The target is uridine kinase from Erysipelotrichaceae.

Target sequence: MWEKEREILRKRASEFPVPCIIAIDGRCGSGKTTLGTLLACDLHADLLHMDDFFLQEYQRTPSRYAAPGENVDHERVEEVLKQWRLHKPFSYQKFDCTKMALGETVSLVPGNILVVEGSYCMHPQLRKYYDYCVFVTIEPSLQQKRLLAREGEQKLAMFNARWIPLEETYFAALDVERQADLVLVSPSL

Starting nanobody, numbered sequentially along the chain: QVQLVESGGGLVQPGGSLRLSCAASGFRIITFDMYWVRQAPGKGPEWLSHMLAGGSSTKYTDSVKGRFTISRDNAKNTLYLQMNSLKPDDTAVYYCVAGIGLPSHGDYWGQGTQVTVSS

Co-folded model of the target and the binder:
């Protein structure tokens, strides 16, 4: 899956001096997590998932939810990016949905390449850390089909009621697709 | 110790009313998007309504709009669903859900409460 796109990205990554950070933003259901995971494998890279950085309870204010691109703990993501750039061992905590708080500690020895994947990763405060930005999009009807098949009806209802509208507000307000260095369209299967 | 505990279900006649409660502990319900979802026997789950974090903004699916009202009491840390003009098709297990984030692991579900609408 993503064979041609991975080859393009492998070649592009080799053109940057290390340490190098590649960001993959895009629409939910587009396959960006699969692309990021496979690419990190291809490049022997570290992998950071934006889904480990949901808002902590103290951040969940009306103004935070109303502002485009703010539905992620980008403050903690930025700290991870800073620490990764220092090229010394460090740790961070994943947000744990069962605790609704920070949980598992991840220890990381920074390698030469980091892949950051997930919606909101091209937040303006994070973009300055990236050497290459990819945006992965998908046709709306295909997105619905994939989310239904992957998540089931319960989660699809939540995606349509809240998560997709928040993403679309972010993409539009911050012109995320146009700011990317490469735009990929998820193929029909 | 995060918990969502639904209550207030039961047997009611068509045209009747019920008020469901969802008592939350371990977090403040005002800081999360809160949802009501139902699942009828042999059917998939149906999103009914939500109340956005931090405010009073609400949304309803068409099948319950005008009949059901979502609300919360922040002091009691409790979400409510007022259900009026109940129909036999409203028979289901009703769940309270806290929306945490995107995508596949970003929600927390209560155990549910049974509502049965019949003569």
């Amino acid at each position: 899956m993503w064979e041609k796109e991975r080859e393009i990205l492998r070649k592009r990554a080799s053109e940057f001096p290390v340490p190098c950070i590649i960001a993959i933003d895009g629409r939910c259901g587009s396959g960006k997590t699969t692309l990021g995971t496979l690419l990190a494998c291809d490049l022997h890279a570290d992998l950071l998932h934006m889904d480990d950085f949901f808002l902590q309870e103290y951040q969940r204010t009306p103004s935070r939810y109303a502002a485009p691109g703010e539905n992620v703990d980008h403050e903690r993501v930025e700290e991870v990016l800073k620490q990764w750039r220092l090229h010394k061992p460090f740790s961070y905590q994943k947000f744990d949905c069962t605790k609704m708080a920070l949980g598992e500690t991840v220890s990381l020895v920074p390698g030469n390449i980091l892949v950051v994947e997930g919606s909101y990763c091209m937040h303006p405060q994070l973009r300055k850390y990236y050497d290459y930005c990819v945006f992965v999009t998908i046709e709306p009807s295909l997105q619905q089909k994939r989310l239904l098949a992957r998540e089931g009806e319960q989660k699809l209802a939540m995606f349509n009621a809240r998560w997709i509208p928040l993403e679309e507000t972010y993409f539009a307000a911050l012109d995320v697709e146009r700011q990317a260095d490469l735009v990929l369209v998820s193929p029909s299967l | 110790q995060v918990q969502l505990v639904e209550s207030g279900g039961g047997l009611v006649q068509p045209g009747g009313s019920l008020r469901l409660s969802c008592a939350a502990s371990g977090f403040r319900i005002i800081t999360f998007d809160m949802y009501w979802v139902r699942q009828a026997p042999g059917k998939g789950p149906e999103w009914l309504s939500h109340m956005l974090a931090g405010g009073s903004s609400t949304k309803y699916t068409d099948s319950v709009k005008g009949r059901f009202t979502i609300s919360r009491d922040n002091a009691k840390n409790t979400l409510y669903l007022q259900m009026n003009s109940l129909k036999p098709d409203d028979t289901a297990v009703y769940y309270c859900v806290a929306g945490i984030g995107l995508p596949s692991h970003g929600d927390y579900w209560g155990q549910g409460t049974q509502v049965t609408v019949s003569s």

All structures and binding effects described here are computed predictions, not experimental measurements.

The first step is G101->Y in the binder's CDR3, where the glycine only grazes target F54 and W163. Predicted affinity falls, and the starting design remains the parent. The variant cannot be placed with confidence, so its contacts are unknown, but there may be too little room for an aromatic ring.

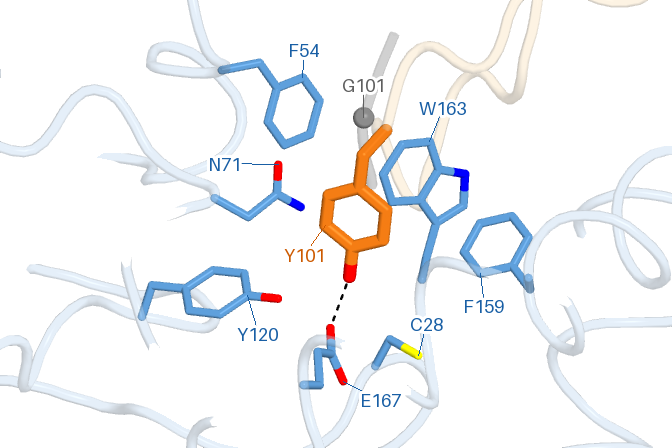
G101->Y near target F54 and W163, with the old residue in gray, the new one in orange and target residues in blue. In every panel, a dashed line is a polar contact in that particular model; the description keeps to bonds found in a majority of the models.

Next comes D33->Y + S104->H. In CDR1, D33 forms a salt bridge with target R162; in CDR3, the backbone of S104 hydrogen-bonds to target K155. The pair lowers predicted affinity and is dropped. No reliable pose emerges. Tyrosine cannot supply the charge that pairs with arginine, a plausible cause, though neither replacement is tested alone.

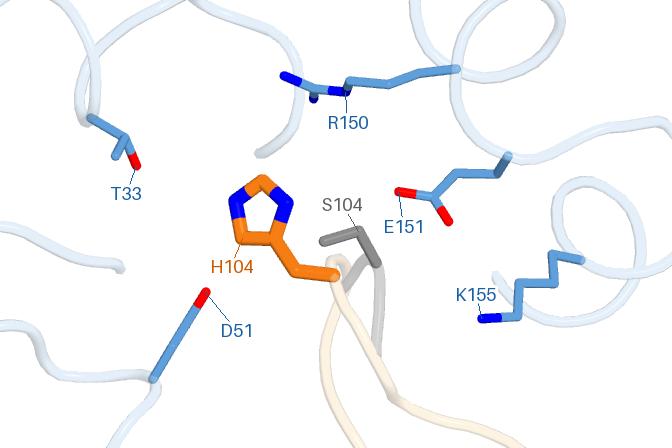
S104->H near target D51, E151 and K155.

T31->N + S104->H combines the same histidine with a CDR1 change, where T31 packs against and hydrogen-bonds to target E57. Predicted affinity rises, and this design becomes the parent. N31, also a small polar residue, keeps both interactions. H104 lies against target D51 instead of bonding to K155, while binder L102 and P103 lose contact with target E167 and D51, respectively. The credit cannot be divided, but histidine's acceptance here casts further suspicion on D33->Y.

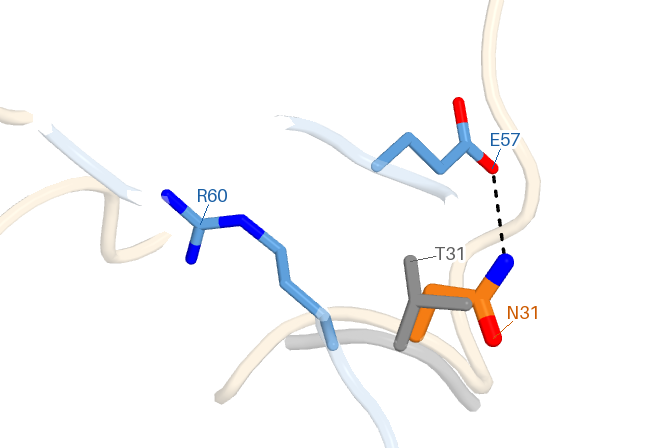
T31->N beside target E57 and R60.

In G26->K + Y108->E, the CDR1 glycine barely reaches target E57, and the CDR3 tyrosine rests on target T98 and M100. Predicted affinity falls, so the parent stays. K26 only skims target K99, and E108 retains just M100. The pose shifts: binder V2 gains a backbone hydrogen bond with target T98, but binder D107 loses its salt bridge to target K155. That loss, or putting a charge where a ring met methionine, may be responsible.

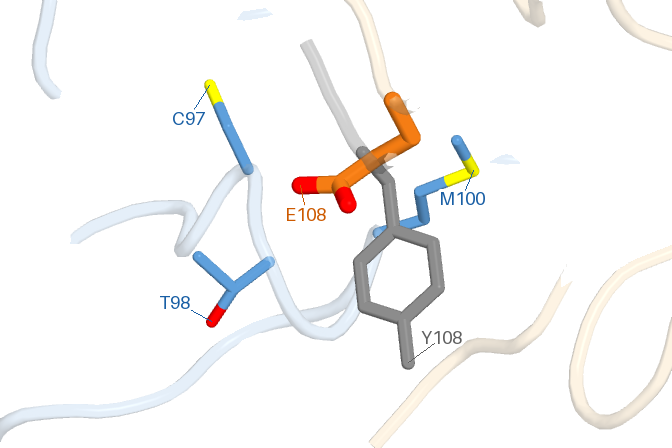
Y108->E beside target C97, T98 and M100.

P103->G removes a CDR3 proline that packs against target W163. The result is a rise in predicted affinity and a new parent. Glycine makes only glancing contact with target D51, F54, E151 and F159, yet binder D33, P45 and W47 gain packing on target R162, Q154 and A157, respectively. A smaller, more flexible residue perhaps lets the rest of the binder settle.

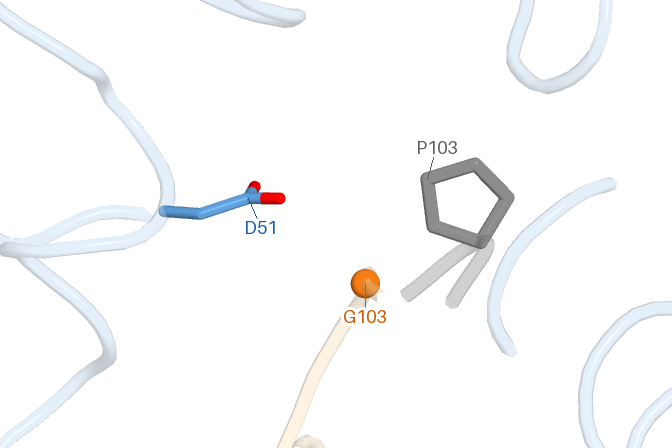
P103->G near target D51, with the old binder laid onto the new pose.

D107->E lengthens the CDR3 acid that pairs with target K155 and leans on M158. Predicted affinity is essentially unchanged, and the parent keeps aspartate. Glutamate preserves the salt bridge, although the M158 contact and some framework packing disappear. Charge seems to matter more here than length.

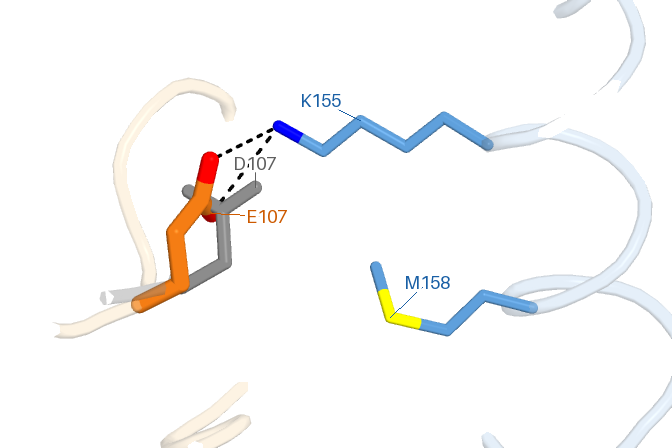
D107->E with target K155 and M158.

G101->A adds just a methyl group where glycine brushes target F54 and W163. Predicted affinity falls, and glycine stays. Alanine does pack on F54, but binder V2, D33 and L102 lose packing on target K99, R162 and F159, respectively. Even a small side chain may displace the loop.

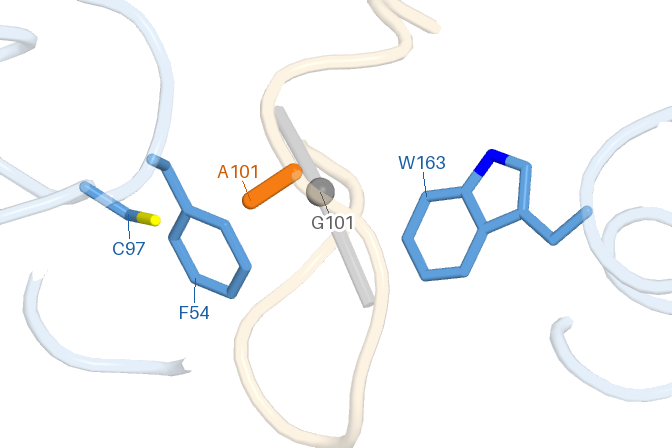
G101->A near target F54, C97 and W163.

D33->E + G101->T alters both the partner of target R162 and the glycine near target F54 and W163. Predicted affinity falls sharply, and neither is kept. The modelled pose is too uncertain to read. Threonine fits the pattern of poorly tolerated side chains at 101, but the longer acid could also contribute.

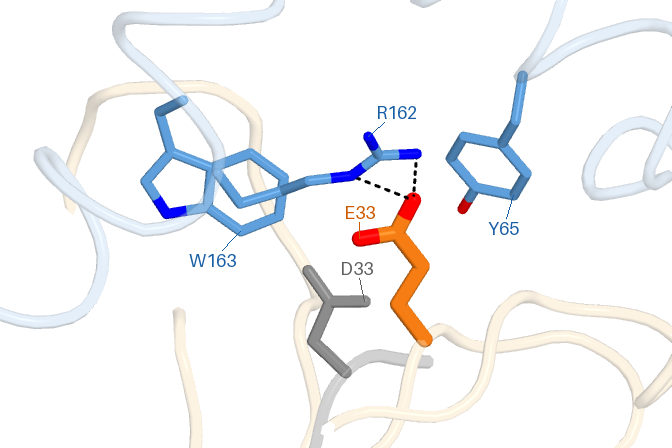
D33->E near target Y65, R162 and W163.

L102->P replaces a CDR3 leucine that touches target C28, F159, W163 and E167. Predicted affinity rises substantially, making this the parent. Proline gives up C28 and E167 and nestles against F54, F159 and W163. Its compact, nonpolar ring probably suits this aromatic cluster, and its restricted backbone may hold the loop in a fitting shape.

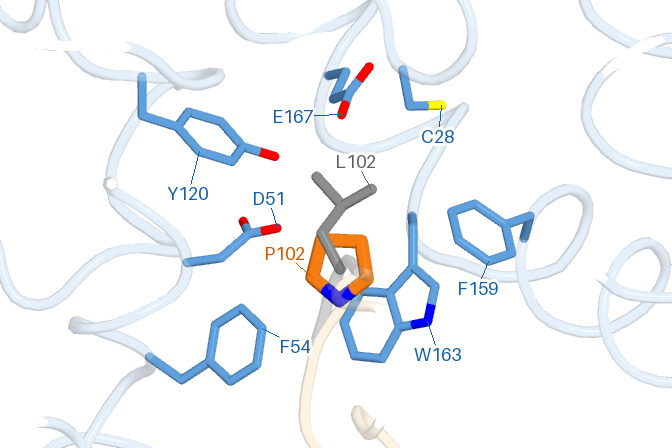
L102->P among target F54, F159 and W163.

Both parts of R28->T + D33->V lie in CDR1. The backbone of R28 hydrogen-bonds to target E57, while D33 packs and pairs with target R162. A large fall in predicted affinity leaves the parent in place. T28 keeps the backbone bond and adds another hydrogen bond to E57. V33 touches target Y65 but not R162, which binder L52 also releases. The lost salt bridge is the likelier cause, though it is not isolated.

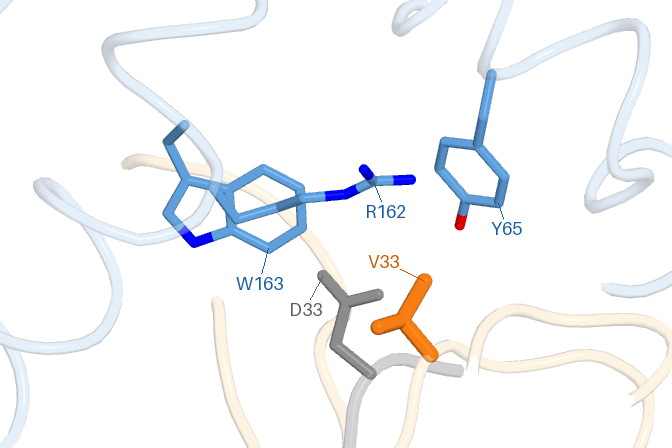
D33->V near target Y65, R162 and W163.

G103->L puts bulk where the binder lightly touches target D51, F54 and K155. Predicted affinity falls steeply, so G103 remains. Leucine packs on D51 and F54, its backbone bonds to K155, and binder H104 reaches target E151. These gains do not explain the result. Since glycine also outperforms proline, this position may need backbone freedom or minimal size.

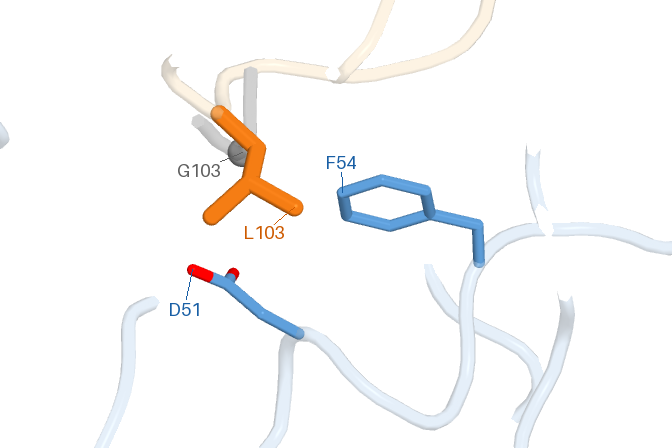
G103->L beside target D51 and F54.

I100->V + H105->R changes CDR3 in two places. I100 packs against target F95, C97 and M100, with its backbone bonded to target R60; H105 barely meets target C97 and K155. Predicted affinity drops a long way, and the pair is discarded. The contact partners are unchanged and offer no explanation. Valine may fill the hydrophobic patch less well, or arginine may be repelled by K155.

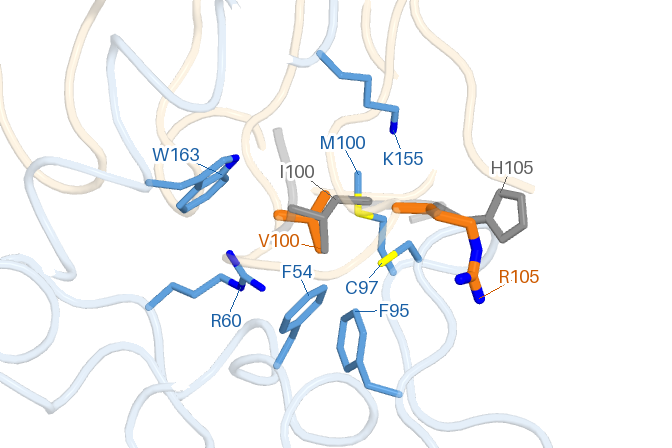
I100->V + H105->R with target R60, F95, C97, M100 and K155.

In CDR2, A53->E replaces an alanine resting on target Y65. Predicted affinity falls, and alanine is retained. Glutamate keeps Y65 and forms a salt bridge with target R162, while binder W47 loses target Q154. Because binder D33 already pairs with R162, another acid may not repay the cost of shedding its water.

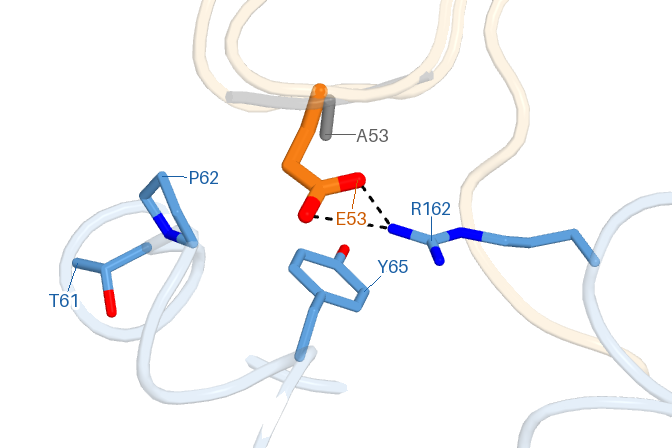
A53->E near target P62, Y65 and R162.

G101->I tries a branched, hydrophobic side chain at the glycine next to target F54 and W163. Predicted affinity falls heavily, and the parent stands. Again there is no trustworthy pose. Every substitute tried here accompanies a loss, suggesting a tight space or a backbone shape that favors glycine.

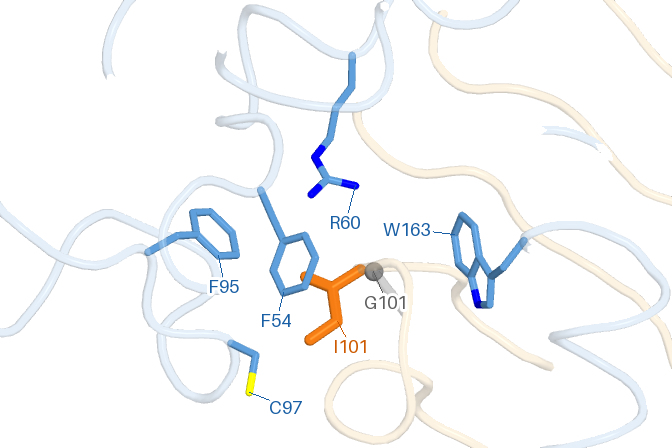
G101->I near target F54, F95 and W163.

H50->M changes a CDR2 residue that scarcely touches target A161. Predicted affinity falls, so histidine stays. Methionine merely grazes A161 and R162. Binder P45 gains target E153, but binder V37 and W47 lose target Q154, and binder P102 loses target F159. H50 may support the interface indirectly.

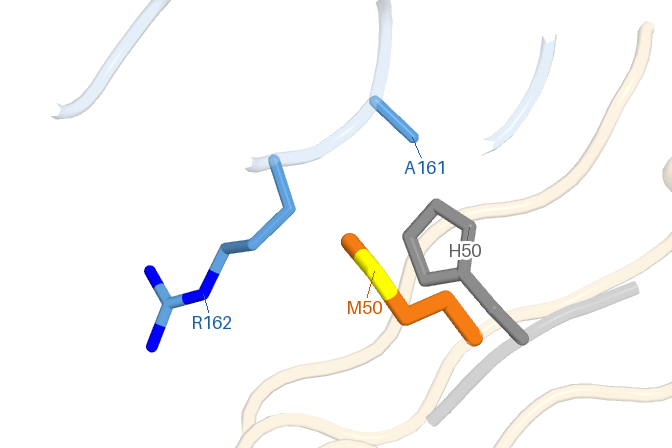
H50->M near target A161 and R162.

F27->L replaces a CDR1 ring that packs on target M100. The fall in predicted affinity is large, and the replacement is rejected. Leucine still touches M100, but binder V2 and V37 lose target K99 and Q154, respectively. The aromatic ring may both suit methionine better and brace CDR1.

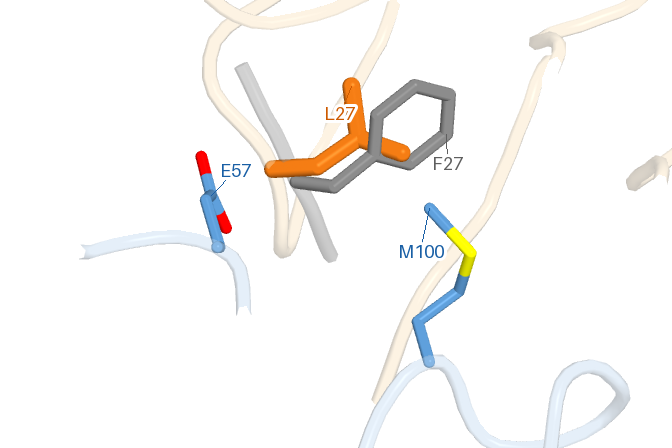
F27->L near target E57 and M100.

The best design carries T31->N + L102->P + P103->G + S104->H. Its predicted affinity is far above that of the start, and its interface is modelled with confidence. In this model, the H104 backbone bonds to target K155, as serine's originally did.

Final sequence: QVQLVESGGGLVQPGGSLRLSCAASGFRIINFDMYWVRQAPGKGPEWLSHMLAGGSSTKYTDSVKGRFTISRDNAKNTLYLQMNSLKPDDTAVYYCVAGIGPGHHGDYWGQGTQVTVSS

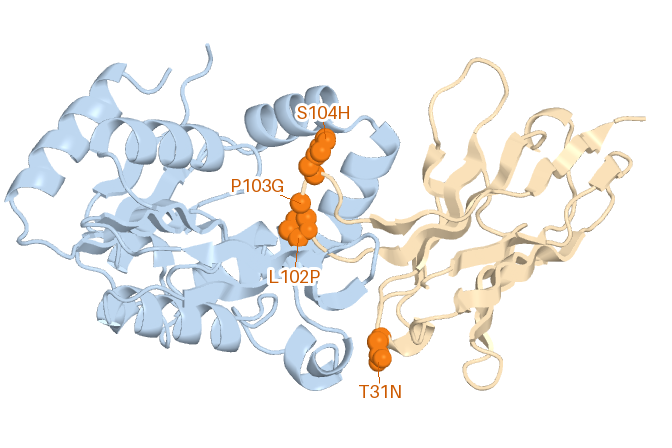
The whole final complex, with the target in pale blue, the binder in pale orange and side chains that differ from the start as orange spheres.

The predictions favor a binder with closely fitted nonpolar contacts and well-placed acids. In CDR3, they favor I100 against target F95, C97 and M100, followed by glycine, proline and glycine at 101 to 103, with the proline against target F54, F159 and W163. Target M100 is best met by aromatic residues, as with binder F27 and Y108. Aspartate at binder 33 pairs with target R162, and either acid at 107 pairs with target K155. A small polar residue at binder 31 hydrogen-bonds to target E57, while framework V37, P45, W47 and W109 cover target Q154.

The predictions argue against side chains at binder 101 and 103, leucine at 27, methionine at 50 and an added acid at 53, and probably against removing the charge at 33. On this surface, an extra contact often accompanies lower predicted affinity, so the fit of the whole loop appears to matter more.